Student: The target is the adaptor protein ClpS core domain-containing protein from the Bacteroidota/Chlorobiota group.

Target sequence: MTSKEIKRKQSGNPGNDSAKDNFLILHNDNVHSFDYVTHALIEICEHTFEQASQCTLITHYKGKCDIKKGGLKALKPLKDALTERNLNATIN

Starting nanobody, numbered sequentially along its chain: QLQLVESGGGLVQAGGSMRLSCAASGSISGYPMGWHRQAPGKQRELVAAILYAAIVYDDSVKGRFTISRDNTKNTVYLQMNSLKVEDTAVYYCARLSSNLNQLDYWGQGTQVTVSS

This is the structural model for those sequences.
Amino acid sequence: MTSKEIKRKQSGNPGNDSAKDNFLILHNDNVHSFDYVTHALIEICEHTFEQASQCTLITHYKGKCDIKKGGLKALKPLKDALTERNLNATIN
Amino acid sequence: QLQLVESGGGLVQAGGSMRLSCAASGSISGYPMGWHRQAPGKQRELVAAILYAAIVYDDSVKGRFTISRDNTKNTVYLQMNSLKVEDTAVYYCARLSSNLNQLDYWGQGTQVTVSS
């Protein structure tokens, strides 16, 4: 039984989520109140009140806002949670 | 029945400054407030908006205009510096809603004319 733990060649560079920046984007829908959107961002994306308020305002007046940057694996659960709240979120 | 009344407009020389005020007949606390403008023959466009501490400016006025609010007076302000002829427009104050069950409220507008 060779206990030679060969961890040196872990070229396990799957290299997707950690090496590549994606953006979670919230799109305006003209349906939900500013308070509804702001609180969803705080709860789901862990924004401070100031960050969420800013993103809510930008989304309304500019049509969309980049609300979080990260790897796809980290962003997808957030996108799905926002979508469950009937908000229009995408990852690019 | 919220009413918004703009004041402070008029004629000003290019490079000058002007401050607009928007008095609301009811509470504006917690609502997005904004200034829009419409030049002759053009669409109404956003100038600046404020919600709590969050502020958005149109790129053409950023660095020159400052929006602020005083919730105790139910008043929104637009400080306009380094005015240009292309800033000539009717300026409207608005309380906006993204909720289809709530109406936007608009003032009647105040004319700002910038002469060269």
């Amino acid at each position: 039984m060779t206990s030679k733990e060969i961890k040196r060649k872990q070229s396990g560079n799957p290299g997707n989520d950690s090496a590549k920046d994606n953006f979670l984007i919230l799109h305006n829908d003209n349906v939900h109140s500013f308070d509804y959107v702001t609180h969803a961002l705080i709860e789901i994306c862990e924004h401070t009140f100031e960050q969420a308020s800013q993103c809510t305002l930008i989304t309304h007046y500019k049509g969309k806002c980049d609300i979080k940057k990260g790897g796809l694996k980290a962003l997808k659960p957030l996108k799905d949670a926002l979508t469950e709240r009937n908000l229009n979120a995408t990852i690019n | 029945q919220l009413q918004l009344v703009e004041s402070g407009g008029g004629l000003v020389q290019a490079g000058g400054s002007m401050r607009l005020s928007c008095a609301a007949s009811g509470s504006i606390s917690g609502y997005p407030m904004g200034w829009h403008r419409q030049a002759p023959g053009k669409q109404r466009e956003l100038v600046a908006a404020i919600l709590y501490a969050a502020i958005v400016y149109d790129d053409s006025v950023k660095g020159r205009f400052t929006i602020s609010r005083d919730n105790t007076k139910n008043t929104v302000y637009l400080q306009m510096n380094s005015l240009k002829v292309e800033d000539t427009a009717v300026y409207y104050c608005a309380r906006l809603s993204s909720n289809l069950n709530q109406l936007d409220y608009w003032g009647q507008g105040t004319q700002v004319t910038v002469s060269s």

Tutor: Every structure and binding outcome here is a computed prediction, not a measurement.

Student: What happens with Y52A and A54T together in the binder's CDR2?

Tutor: Predicted affinity falls. In the parent sequence, Tyr52 rests against target Phe49, and Ala54 against target Ser53 and Gln54. The mutant cannot be placed reliably. Losing the aromatic ring or crowding position 54 could each be responsible.

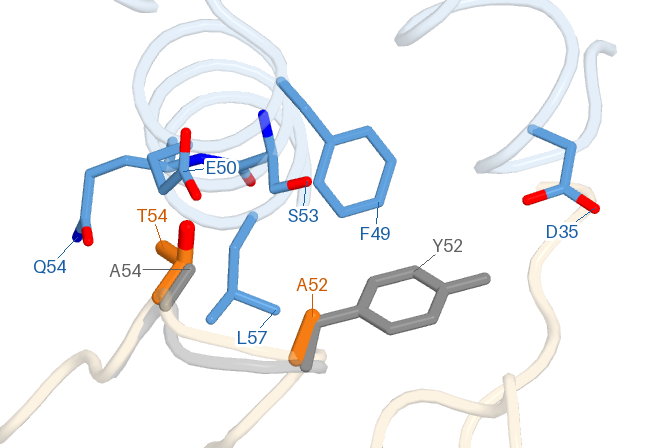
Y52A and A54T are laid onto the parent's pose near target Phe49, Ser53 and Gln54, with old side chains gray, new ones orange and target residues blue. Throughout, dashed lines are the polar contacts of just the one model drawn; only those that persist from model to model count as bonds in the text.

Student: And L100F, in CDR3?

Tutor: Predicted affinity holds about level. Leu100 only grazes target Asn30, while the larger phenylalanine lies against Asn30 and Val31, and binder Asn99 settles against target Ser33. The extra contact with this loop brings no evident benefit, so Leu100 stays.

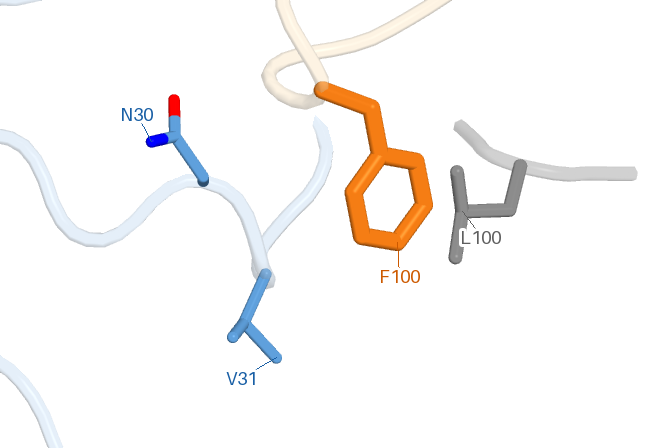
L100F is shown by target Asn30 and Val31, with the old binder laid onto the new pose.

Student: What about its neighbor, with N99S?

Tutor: There is little change in predicted affinity. Asn99 skims the target loop from Asn30 to Ser33, and the shorter serine has no stable contact. Those light touches seem to contribute little here, and the parent sequence stands.

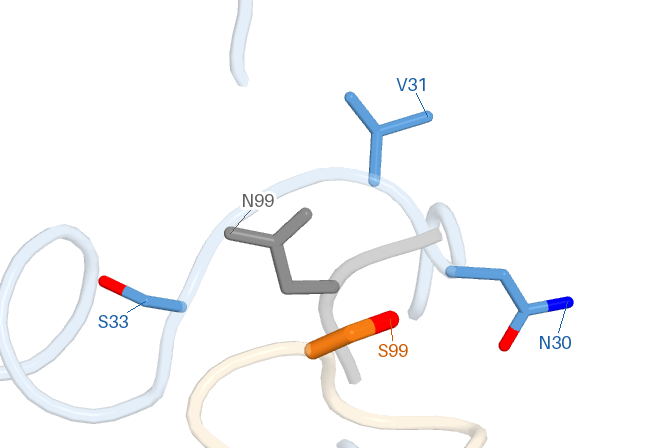
N99S appears beside target Asn30, Val31 and Ser33.

Student: How does Y52M fare?

Tutor: It lowers predicted affinity. Tyr52 lies against target Phe49, whereas the methionine mutant has no dependable binding geometry. A flexible hydrophobic chain may be a poor substitute for a flat ring.

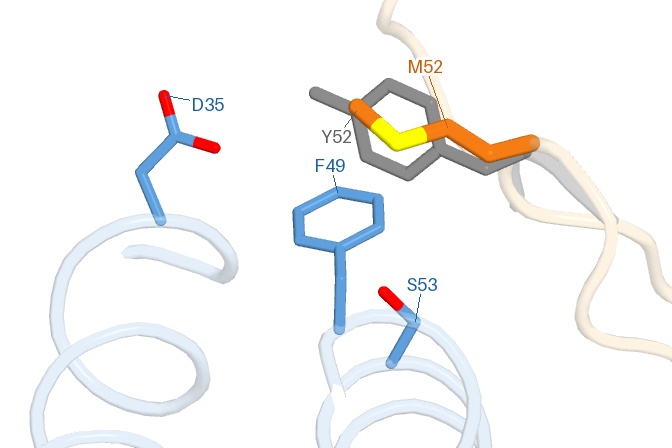
Y52M is drawn with target Asp35, Phe49 and Ser53.

Student: Suppose P32E in CDR1 comes with N99F.

Tutor: Predicted affinity drops. Pro32 sits against target Phe34 and Asn99 brushes the adjacent target loop, but the mutant's contacts are uncertain. A charge beside Phe34 could be costly to bury, though I cannot separate that from the added bulk at 99.

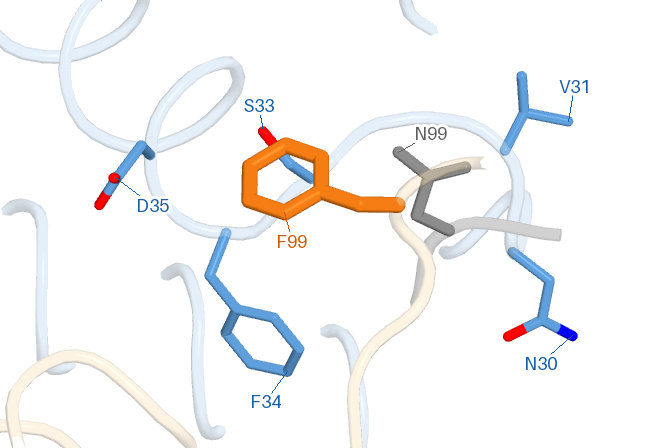
N99F is laid onto the parent's pose near target Asn30, Val31 and Ser33.

Student: What does L96G do in CDR3?

Tutor: It leaves predicted affinity much the same. Leu96 leans on target Tyr61, which glycine hardly reaches. Meanwhile binder Pro32 picks up Tyr61 and binder Leu100 meets target Phe34, perhaps compensating. The change is not kept.

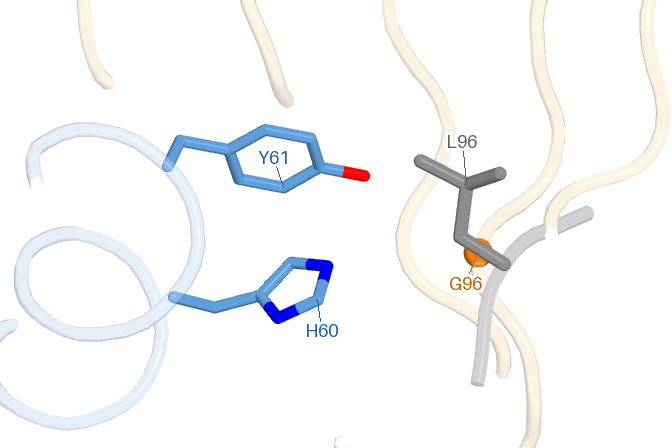
L96G is shown with target His60 and Tyr61.

Student: And L100V?

Tutor: Predicted affinity is again essentially unchanged. Leucine grazes target Asn30, and valine grazes Asn30 and Val31. Given the phenylalanine result too, this position appears tolerant of hydrophobic side chains of different sizes. Leu100 remains.

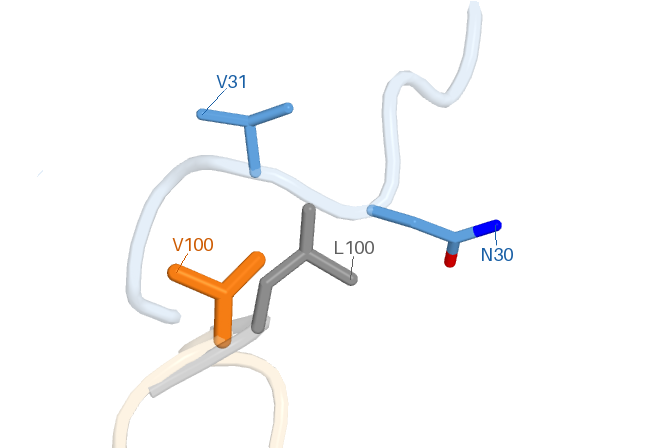
L100V appears next to target Asn30 and Val31.

Student: What comes of P32V?

Tutor: Predicted affinity rises, and this mutant becomes the parent sequence. Proline contacts target Phe34, while valine also reaches Leu57 and Tyr61, plausibly filling that hydrophobic patch better. Elsewhere, binder Ala54 gains contact with target Leu57, and binder Leu100 forms a hydrogen bond with target Asn30, backbone to backbone.

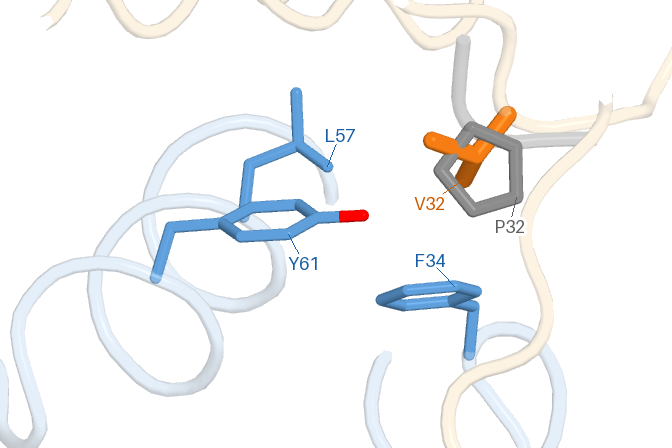
P32V is drawn among target Phe34, Leu57 and Tyr61.

Student: On that parent, what about Y52I with Y57K?

Tutor: Predicted affinity falls sharply. In the parent sequence, Tyr52 meets target Phe49 and the backbone of binder Tyr57 hydrogen-bonds to target Lys62. The mutant has no trustworthy placement. Losing the ring at 52 fits the earlier results, but a lysine near Lys62 might also be repelled.

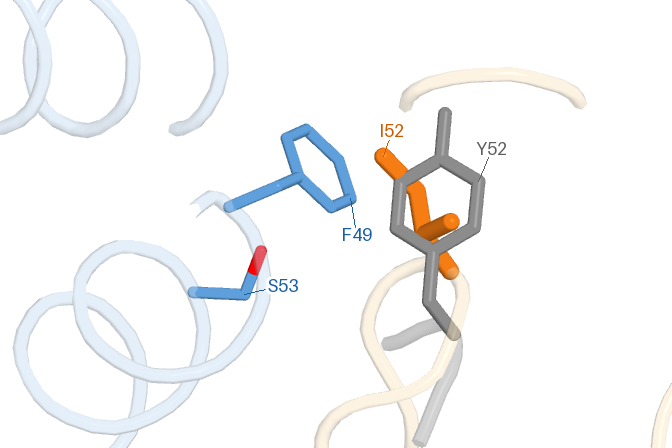
Y52I is shown beside target Phe49 and Ser53.

Student: And A54L with L100V?

Tutor: The fall in predicted affinity is large. Ala54 nestles against target Ser53, Gln54 and Leu57, and Leu100 has its backbone bond to target Asn30. Where the mutant sits is unclear. Since L100V alone is neutral on the earlier parent, I suspect leucine at 54 is too bulky so close to the target helix.

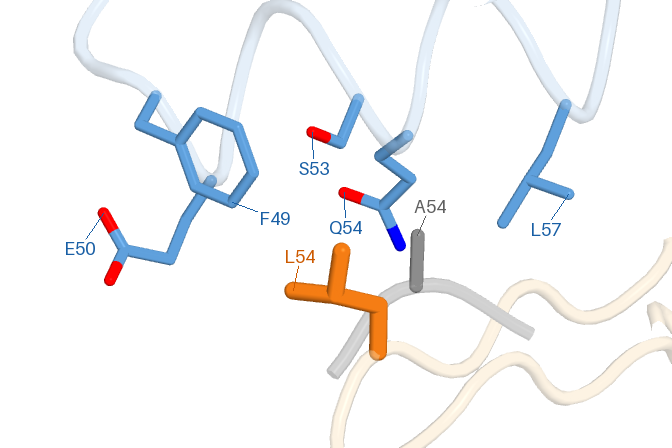
A54L is drawn with target Ser53, Gln54 and Leu57.

Student: What is the effect of S98Y in CDR3?

Tutor: Predicted affinity goes down. Ser98 hydrogen-bonds to the backbone of target His32 and Phe34 and touches Ser33 and Phe34. With tyrosine, no clear arrangement emerges. Its rigid ring probably cannot put a hydroxyl where serine does.

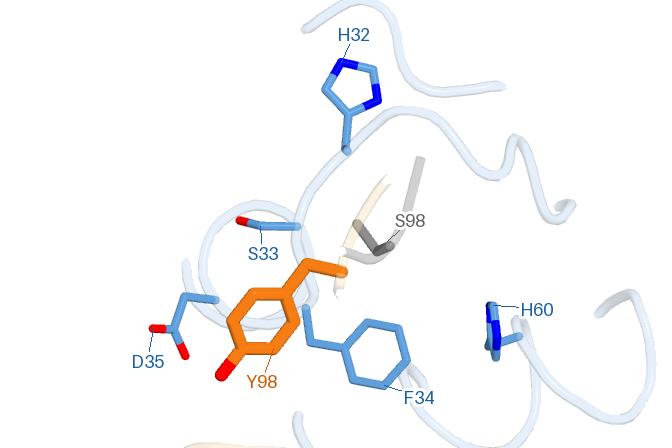
S98Y appears with target His32, Ser33, Phe34 and His60.

Student: How about Y52L together with I55V?

Tutor: That pair reduces predicted affinity. Tyr52 contacts target Phe49 and the Ile55 backbone bonds to target Gln54, but neither contact can be judged in the poorly defined mutant complex. Valine resembles isoleucine, so the lost ring is the likelier cause, though it is not isolated.

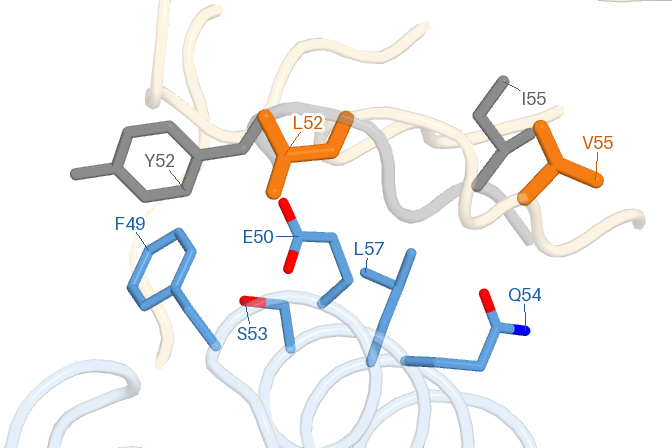
Y52L and I55V are shown near target Phe49 and Gln54.

Student: What does Y52M do now that the binder carries Val32?

Tutor: Predicted affinity falls steeply. Once more, a defined contact with target Phe49 gives way to an uncertain placement. Val32 apparently cannot make up for the missing tyrosine.

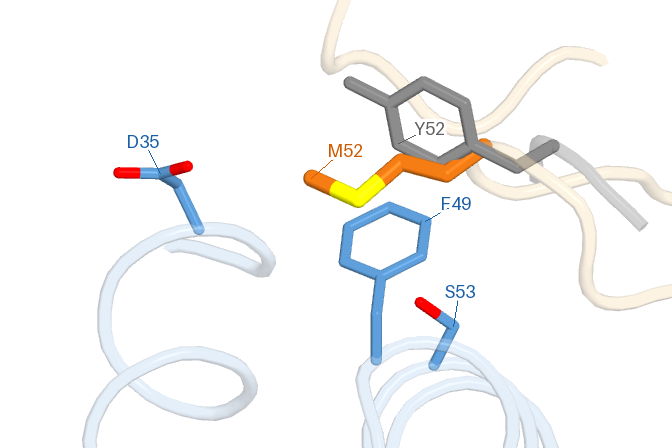
Y52M appears alongside target Asp35, Phe49 and Ser53.

Student: And if L51Y accompanies Y52M?

Tutor: Predicted affinity falls relative to the parent sequence, where Leu51 touches target Leu57 and Tyr52 touches target Phe49. The loss is milder than with Y52M alone, hinting that a ring at 51 helps, but the mutant's geometry is too uncertain to show how.

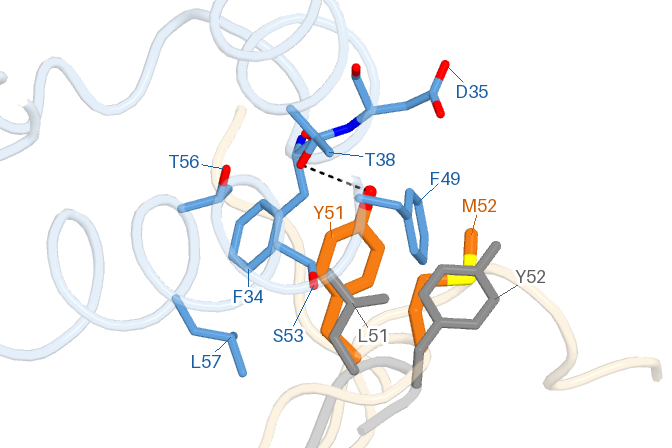
L51Y and Y52M are drawn with target Phe34, Phe49 and Leu57.

Student: What about I55N alone?

Tutor: It lowers predicted affinity. The backbone bond to target Gln54 survives, while binder Ala54 loses target Leu57 and binder Val56 gains target Tyr61. These contacts do not clearly explain the loss. Perhaps a beta-branched residue such as isoleucine holds this stretch in shape better.

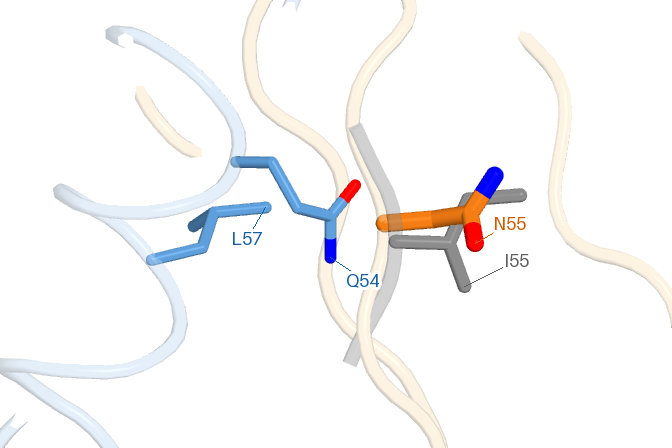
I55N is shown by target Gln54 and Leu57.

Student: How does L51F turn out?

Tutor: Predicted affinity rises greatly, and Phe51 joins Val32 in the parent sequence. Leucine reaches only target Leu57, whereas phenylalanine spans Phe34, Ser53 and Leu57. The broad ring probably fills space between these helical residues and buries more nonpolar surface.

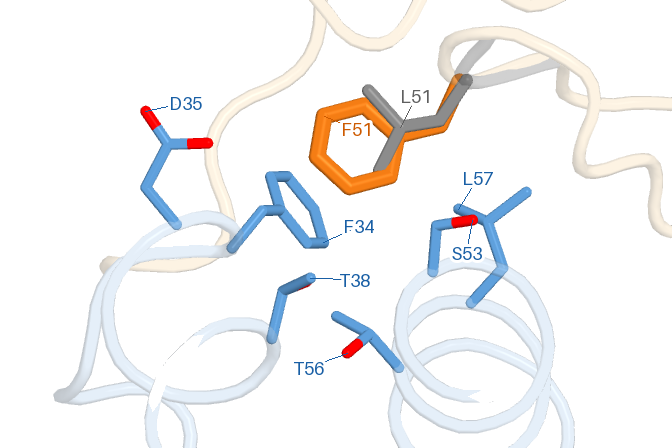
L51F is drawn among target Phe34, Ser53 and Leu57.

Student: What follows from I55T with S98K?

Tutor: Predicted affinity goes up, and both changes are carried forward. Thr55, beta-branched like isoleucine, keeps the backbone bond to target Gln54. Ser98 bonds to the backbone of target His32 and Phe34, while Lys98 bonds to that of Asp29 and His32. Lysine also forms a salt bridge with Asp29 and lies along target Phe34 and His60. Its reach and charge make an attractive explanation, but neither change appears alone, so the credit stays with the pair.

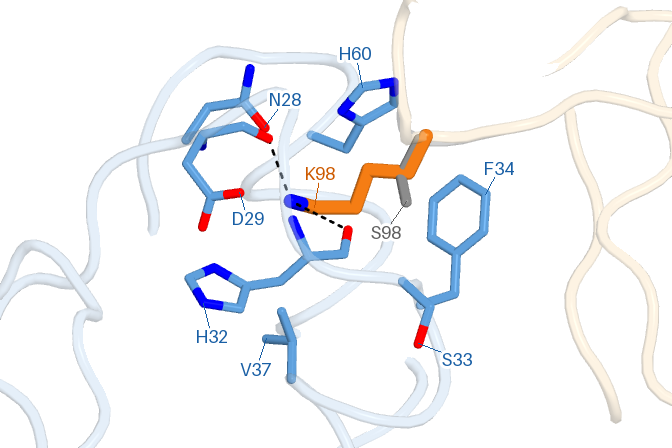
S98K is shown with target Asp29, His32, Phe34 and His60.

Student: And V32I?

Tutor: Predicted affinity drops a long way. Valine here touches target Phe34 and Leu57, and isoleucine adds His60 and Tyr61. Binder Phe51 also gains target Thr56, binder Leu96 gains Tyr61, and binder Tyr52 hydrogen-bonds to target Asp35. However, target Lys62 loses its hydrogen bond to the binder's Tyr57 backbone and its salt bridge with binder Asp59, and binder Lys98 loses its bond to target His32. The extra bulk may shift the binder, trading valuable polar links for added contact.

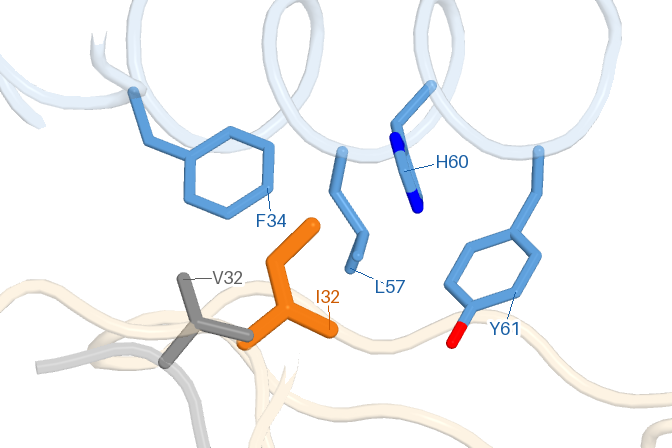
V32I appears among target Phe34, Leu57, His60 and Tyr61.

Student: What does N99H do?

Tutor: Predicted affinity falls. In this parent sequence, Asn99 rests on target Val31 and hydrogen-bonds to its backbone, while histidine merely brushes target Ser33. Binder Phe51 gains target Thr56, but binder Lys98 loses its salt bridge to target Asp29 and its bond to His32, and binder Leu100 loses its backbone bond to target Asn30. Asn99, replaceable by serine earlier, now seems to help hold CDR3 against the target loop.

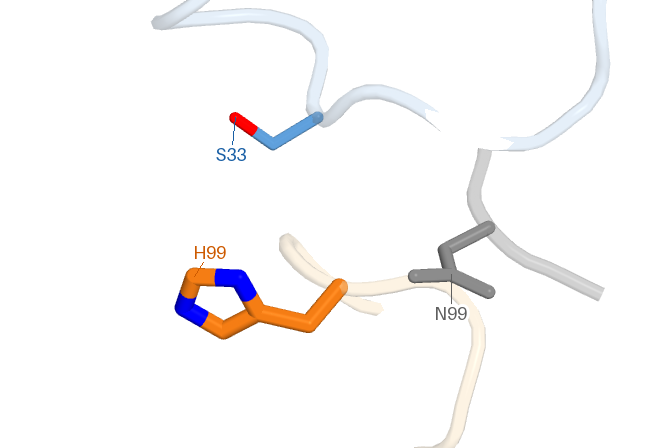
N99H is shown near target Ser33, with the old binder laid onto the new pose.

Student: Which design is best overall?

Tutor: The one carrying P32V, L51F, I55T and S98K. Its predicted affinity is far above that of the start, and its interface is modelled with confidence.

Its sequence is: QLQLVESGGGLVQAGGSMRLSCAASGSISGYVMGWHRQAPGKQRELVAAIFYAATVYDDSVKGRFTISRDNTKNTVYLQMNSLKVEDTAVYYCARLSKNLNQLDYWGQGTQVTVSS

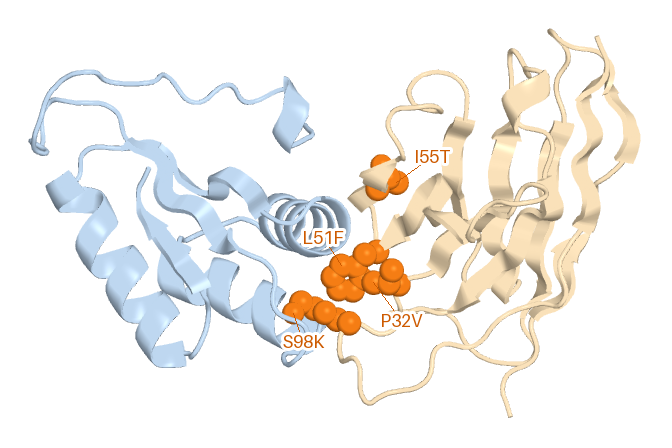
The whole final complex is shown with the target pale blue, the binder pale orange and the side chains that differ from the start as orange spheres.

Student: So what does this target want from a binder?

Tutor: The predictions favor well-fitted hydrophobic cover over target Phe34 and Leu57, from valine at binder position 32 and phenylalanine at 51. They favor keeping Tyr52 against target Phe49, and probably a small residue at 54 against target Ser53 and Gln54. Binder Leu46, Ala49 and Val56 cover target Tyr61, though no mutant probes them.

Around that core they favor polar links. Binder Lys98 reaches target Asp29, and binder Asn99 and Leu100 bond to the target loop's backbone. Binder Tyr57 and Asp59 hold target Lys62, and the backbone at 55, perhaps best with a beta-branched side chain, holds target Gln54. The side chains at 96 and 100 look more forgiving, at least in the starting design.

The predictions disfavor replacing Tyr52, and they disfavor isoleucine at 32, asparagine at 55, tyrosine at 98 and histidine at 99. Added bulk seems to raise predicted affinity only where it fits without disturbing the surrounding polar links.